Scientist: The target is interferon gamma isoform X2, from Scinciformata: MTENTSQSDVAEGGSIFIHILDSKHWAQVEEKKILLAQLISMYLKMLTDISKTRTAKHIRDIVGALEDYEIKFSESLKKANDLMELVKLPMNDVKIQRKAVKELYHVLLEVHKEENKERRKRSRRHNPQVQNRCKPNLSG

The starting nanobody, numbered sequentially along its chain, is: QVQLQESGGGLVQAGGSLRLSCAVSGITLSNYDMYWYRQAPGKQRELVAIILRLGTTSYADSAKGRFTISRDNTKNTVYLQMDNLKPEDTAVYYCNAYNKYGDYWGQGTQVTVSS

Structure prediction before any mutation:
Amino acid sequence: MTENTSQSDVAEGGSIFIHILDSKHWAQVEEKKILLAQLISMYLKMLTDISKTRTAKHIRDIVGALEDYEIKFSESLKKANDLMELVKLPMNDVKIQRKAVKELYHVLLEVHKEENKERRKRSRRHNPQVQNRCKPNLSG
Amino acid sequence: QVQLQESGGGLVQAGGSLRLSCAVSGITLSNYDMYWYRQAPGKQRELVAIILRLGTTSYADSAKGRFTISRDNTKNTVYLQMDNLKPEDTAVYYCNAYNKYGDYWGQGTQVTVSS
């Protein structure tokens, strides 16, 4: 009880976004765009809600720039929203469970299709050692 | 010449409703974030509602659940629907259009809510 470290560390001592942004499992450009689109949306809502008095010019300019980026990342934002809708589904509701079970076979087929694609990619590749790429090749 | 013209204000009994309009000319509304502010005599101007270019809305705590901002880009007009009005909503209401190229204000419309 004397140490409330898990929540306090995220809010007060540790990063909340940077450690995720810098993680190597987010290095793939198209996947990282989904993460960035979600962050843009979160910042837009936060900055808009924090404004309880007349908003200063520099804040309104930042909001405008984030809106421009939201347009540029609109496809990635759709993907982020789809993931959020899945997370929000009430899987303890019997009606949702019944529908989920009916759809399970189709989901497993999609999983097997993706597993097969990964196996074919491994078959085609010569697999040389690739060392120490600090910069992504996929910069836009 | 850019003009923002508010209308729809007036005197209303507590518990009543008003719909404010902000008709915009000289700019294309869809390029602007739109704001409603209000100012009571002797008080600072305060934010009431926001609607961004892409549709995100936000409300001051005093307006949540009672006021609704909307925009109709084809009519170049922004609205503020005000329901369940209270005497403390008495103020001059201003619309504001903002983007990186411009920051335009209307002259305001008076809303007076009697008890």

Colleague: All structures and binding outcomes here are computer predictions, not measurements.

Scientist: What happens with methionine in place of the binder's Asp33, in CDR1?

Colleague: The mutant ranks better. Aspartate sits near the target's Glu67, pairing two negative charges, whereas neutral methionine rests against the target's Val63 and Gly64. The binder's Leu54 also gains a backbone hydrogen bond to Glu67. Relief of repulsion is a likely explanation, and this becomes the working design.

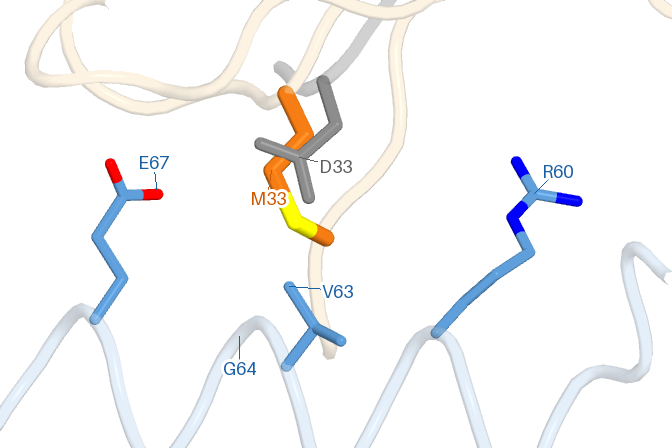
Methionine (new side chain, orange) in place of Asp33 (old, gray), with the target's Arg60, Val63, Gly64 and Glu67 in blue. These views use one predicted model apiece and draw its polar contacts as dashes; the discussion ignores those that don't recur across predictions.

Scientist: What about aspartate in place of Tyr35, arginine in place of both Leu52 and Leu54, and tyrosine in place of Ser58?

Colleague: That ranks far lower, with no reliable bound arrangement. In the working design, Tyr35 lies against the target's Arg60, the CDR2 leucines cover its Val63, Glu67, Glu70 and Ile71, and Ser58 hydrogen bonds to its Asp49. Adding charges at packing positions may be costly, but no single replacement can be blamed.

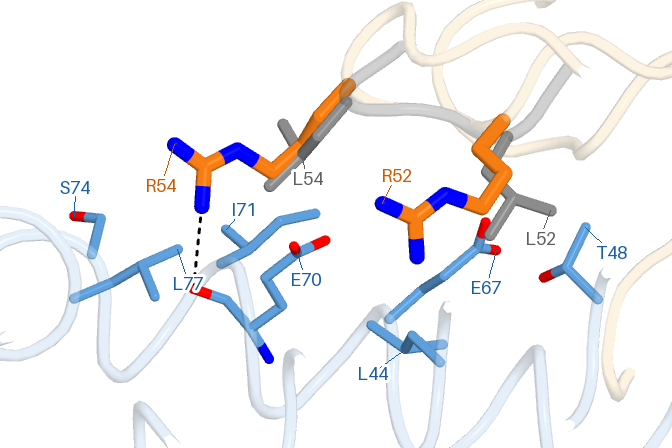
Arginines in place of Leu52 and Leu54, with target residues including Thr48, Glu67, Glu70 and Ile71.

Scientist: And asparagine in place of Met33, methionine in place of Ser58, leucine in place of Tyr98 and arginine in place of Lys100?

Colleague: The combination is predicted to be very damaging, and its contacts are too uncertain to describe. In CDR3, Tyr98 ordinarily meets the target's Arg60 and hydrogen bonds to its Asp61, while Lys100 pairs with its Asp68. Leucine and methionine lack the hydroxyls of Tyr98 and Ser58, which might contribute.

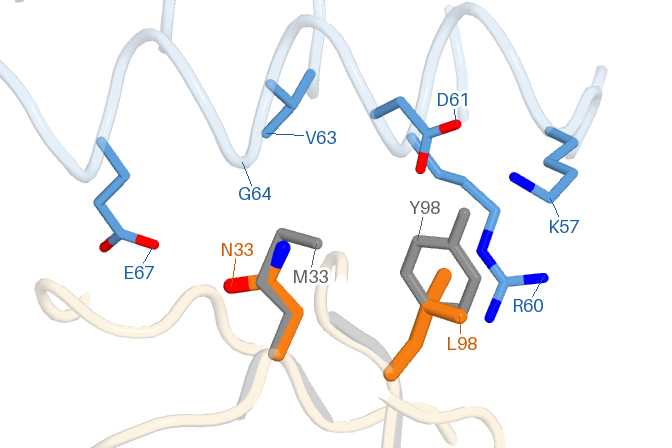
Leucine in place of Tyr98 and asparagine in place of Met33, overlaid on the earlier pose, with target residues including Arg60, Asp61 and Glu67.

Scientist: How does phenylalanine in place of Tyr59 fare?

Colleague: It is predicted to be tolerated, ranking about the same. This CDR2 tyrosine only grazes the target's Lys52. Phenylalanine hydrogen bonds to that lysine through its backbone, so the tyrosine hydroxyl seems dispensable. The working design keeps Tyr59.

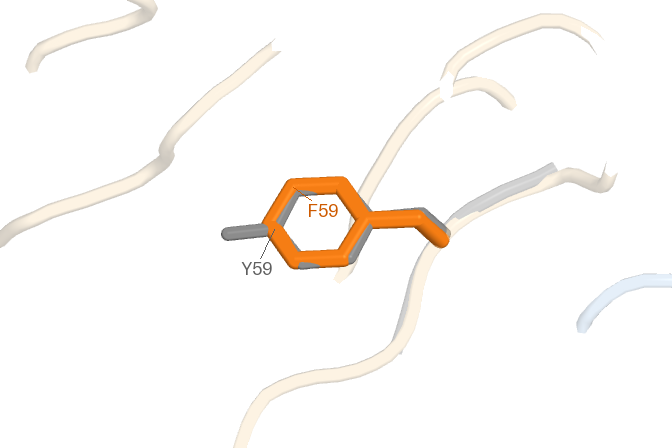
Phenylalanine in place of Tyr59, with no target residue near enough to draw.

Scientist: Staying in CDR2, what does lysine in place of Arg53 do?

Colleague: The modelled interaction gets weaker. Arginine forms salt bridges with the target's Glu67 and Asp68 and hydrogen bonds to the backbone of its Gly64. Lysine keeps the Asp68 bridge, plus the packing and backbone bond to Glu67, but loses the other two links. Arginine's broad guanidinium group can probably serve more partners than a single amino group, and Arg53 stays.

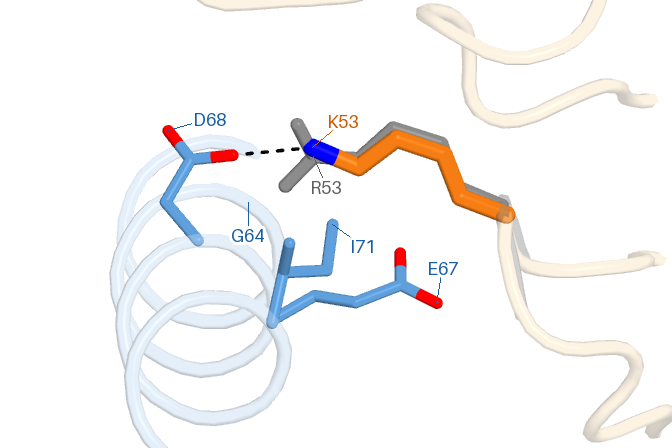
Lysine in place of Arg53, with the target's Gly64, Glu67, Asp68 and Ile71.

Scientist: What about phenylalanine in place of Tyr35, methionine in place of Leu52, and arginine in place of both Leu54 and Ser58?

Colleague: This mutant ranks worse and is set aside. Phe35 still meets the target's Arg60, and Arg54 adds a bond to the backbone of the target's Glu70. Met52 trades the target's Val63 for Leu44 and Thr48, while position 58 switches its hydrogen bond from the target's Asp49 to Thr48. Elsewhere, contacts with the target's Gly64, Lys52 and Lys45 disappear. The losses may outweigh the gains, though the four effects cannot be separated.

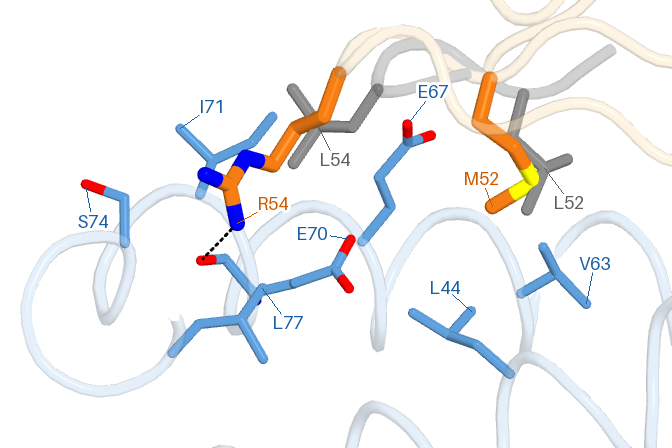
Arginine in place of Leu54 and methionine in place of Leu52, with target residues including Leu44, Val63, Glu67 and Glu70.

Scientist: Suppose there is phenylalanine in place of both Tyr35 and Arg53, serine in place of Tyr59 and tryptophan in place of Tyr98?

Colleague: It ranks much worse, and no convincing complex emerges. Phenylalanine cannot reproduce Arg53's salt bridges to the target's Glu67 and Asp68, which is one plausible cause. However, both tyrosines touching the target's Arg60 change too.

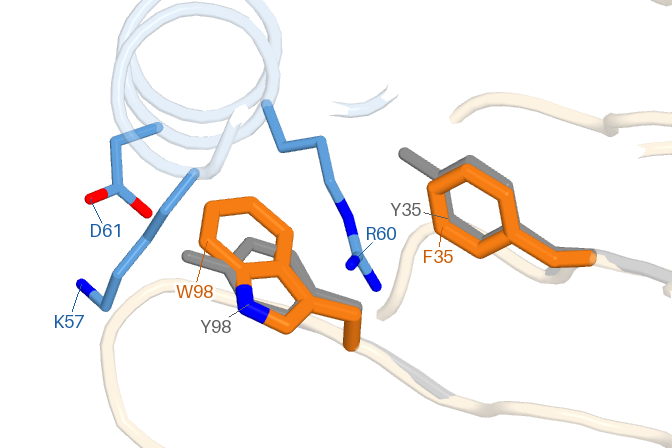
Tryptophan in place of Tyr98 and phenylalanine in place of Tyr35, overlaid on the earlier pose, with the target's Lys57, Arg60 and Asp61.

Scientist: And leucine in place of Thr56, in CDR2?

Colleague: That is predicted to be advantageous. Threonine only brushes the target's Lys45, whereas leucine settles against its Leu44. This hydrophobic contact appears to more than repay the loss of a backbone hydrogen bond from the binder's Thr57 to Lys45. Leu56 joins Met33 in the working design.

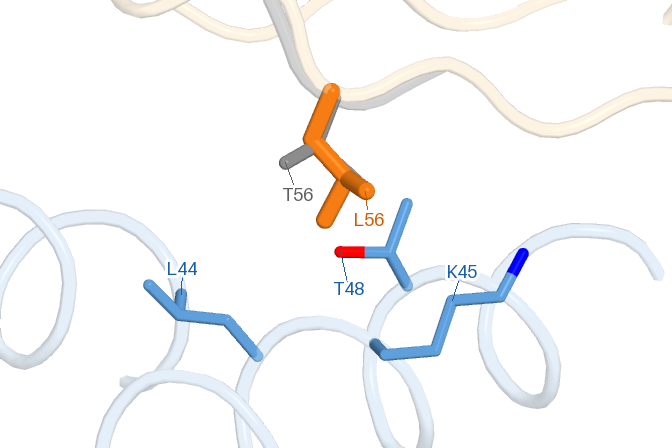
Leucine in place of Thr56, with the target's Leu44, Lys45 and Thr48.

Scientist: What follows from alanine in place of Leu52?

Colleague: The mutant ranks far lower and cannot be placed on the target with confidence. Leucine lies against the target's Val63 and Glu67, and alanine's lone methyl group is presumably too small to fill that space. Leu52 stays.

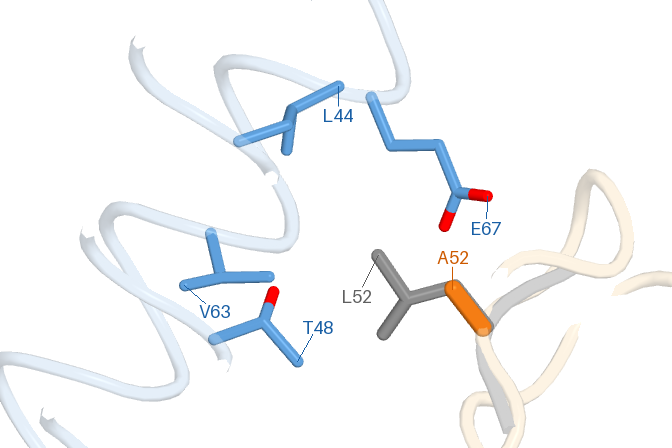
Alanine in place of Leu52, overlaid on the earlier pose, with the target's Leu44, Thr48, Val63 and Glu67.

Scientist: How about threonine in place of Arg53?

Colleague: It is predicted to be severely damaging. There is no dependable pose to inspect, but a short, neutral side chain cannot form arginine's salt bridges with the target's Glu67 and Asp68. That may explain a larger setback than with lysine, which retains the charge.

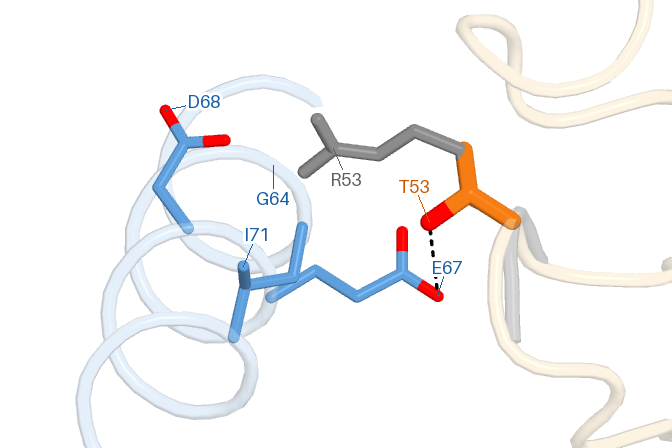
Threonine in place of Arg53, with the target's Gly64, Glu67, Asp68 and Ile71.

Scientist: And leucine in place of Tyr59?

Colleague: The ranking is essentially unchanged. A glancing contact with the target's Lys52 becomes a backbone hydrogen bond, and the binder's Ser58 now touches that lysine too, without evident benefit. The aromatic ring seems unnecessary, but the working design stays as it is.

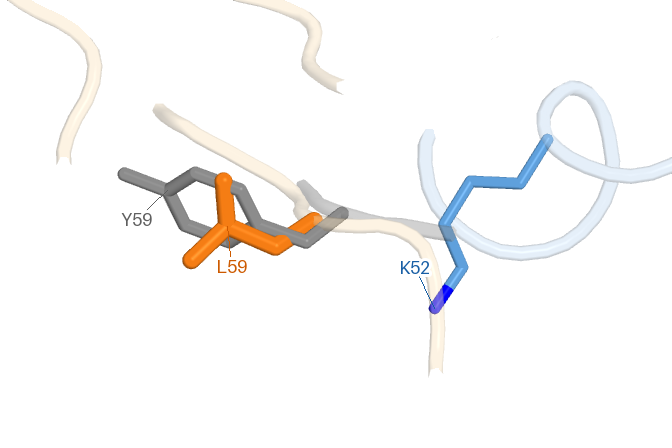
Leucine in place of Tyr59, with the target's Lys52.

Scientist: What does valine in place of Arg53 do?

Colleague: The modelled interaction gets much weaker. Valine preserves the backbone bond and packing with the target's Glu67, but both salt bridges and the bond to its Gly64 vanish. A new contact between the binder's Leu52 and the target's Thr48 does not compensate. Arginine's charged tip appears to be what matters.

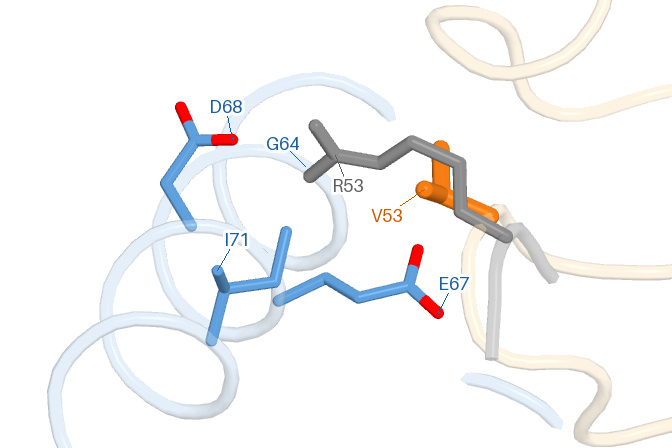
Valine in place of Arg53, with the target's Gly64, Glu67, Asp68 and Ile71.

Scientist: What about threonine in place of both Asn31 and Leu56, asparagine in place of Met33 and serine in place of Asp103?

Colleague: Together they rank far worse. Position 31 has no stable contact either way, and Asn33 exchanges packing for a hydrogen bond to the target's Glu67. Thr56 meets the target's Lys45 instead of Leu44, and Ser103, in CDR3, gives up the salt bridge to its Arg60. The binder's Arg53 also loses its bond to Gly64, and Leu54 its hold on Glu67. Undoing Leu56 and removing the salt bridge are plausible causes, neither isolated here.

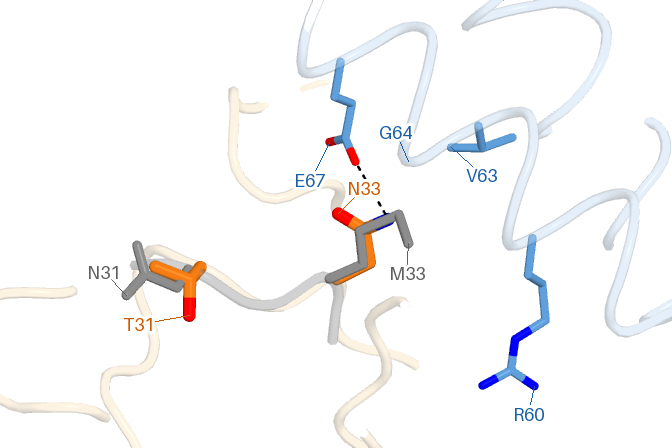
Asparagine in place of Met33 and threonine in place of Asn31, with the target's Arg60, Val63, Gly64 and Glu67.

Scientist: And asparagine in place of Met33 by itself?

Colleague: It ranks about level with the working design, which keeps Met33. Packing against the target's Val63 and Gly64 gives way to a hydrogen bond with its Glu67. Since two quite different neutral residues serve similarly, the original gain probably comes from removing aspartate's charge. This replacement alone does not explain the poor combinations containing it.

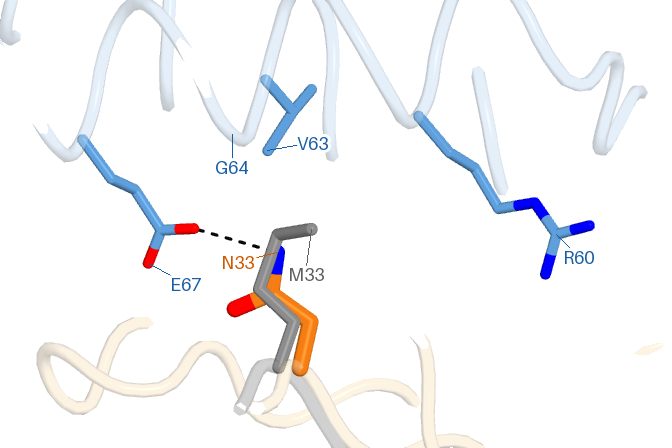
Asparagine in place of Met33, with the target's Arg60, Val63, Gly64 and Glu67.

Scientist: What happens with phenylalanine in place of both Leu52 and Tyr59, alanine in place of Ser58 and glutamate in place of Asp103?

Colleague: The mutant ranks higher, and all four replacements enter the working design. Phe52 keeps the target's Val63, leaves Glu67 and reaches Thr48 and Ser51. Ala58 still touches Thr48 but drops the bond to the target's Asp49. Phe59 skims the target's Lys52, and Glu103 preserves the salt bridge to its Arg60.

Nearby, the binder's Met33 shifts from the target's Gly64 to Arg60, its Ile50 moves from Thr48 to Ser51, its Leu56 gains Thr48, and its Asn96 loses a hydrogen bond to Arg60. Broader packing by the ring at 52 may help, but the credit belongs to the set.

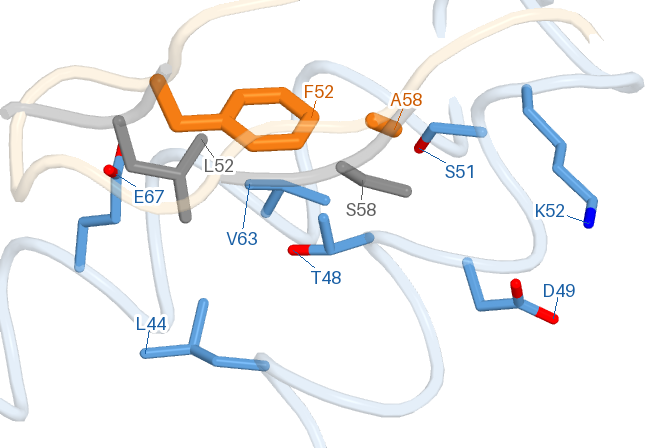
Phenylalanine in place of Leu52 and alanine in place of Ser58, with target residues including Thr48, Asp49, Ser51 and Val63.

Scientist: Which design comes out best overall?

Colleague: The one carrying Met33, Phe52, Leu56, Ala58, Phe59 and Glu103. It ranks far above the start, with moderate confidence in its predicted interface. Its sequence is: QVQLQESGGGLVQAGGSLRLSCAVSGITLSNYMMYWYRQAPGKQRELVAIIFRLGLTAFADSAKGRFTISRDNTKNTVYLQMDNLKPEDTAVYYCNAYNKYGEYWGQGTQVTVSS

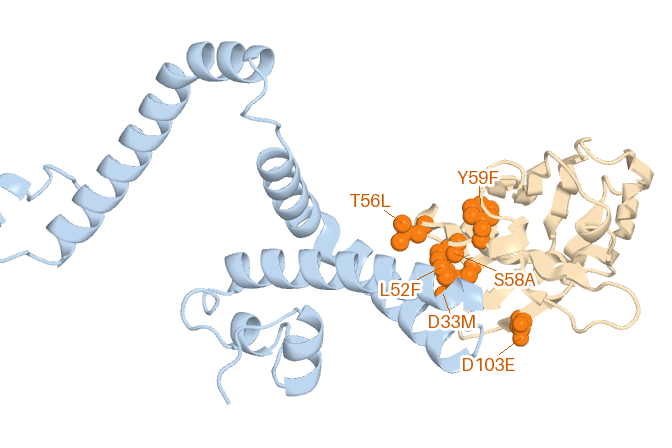
The whole final complex, with the target pale blue, the binder pale orange and side chains that differ from the start as orange spheres.

Scientist: So what does this target want from a binder?

Colleague: The predictions favor complementary charges and close packing on a largely helical surface. The clearest preference is arginine at binder position 53, facing the target's Glu67 and Asp68. Position 33 does better neutral, with methionine or asparagine. Bulky hydrophobic residues suit 52 and 56, against the target's Leu44, Thr48 and Val63.

The best design also keeps Leu54 against the target's Ile71 and surrounds its Arg60 with Tyr35, Tyr98 and an acidic residue at 103, though these positions change only in combinations. Position 59 accepts tyrosine, phenylalanine or leucine. The predictions argue against aspartate at 33, shrinking 52 to alanine, and giving up Arg53, even for lysine.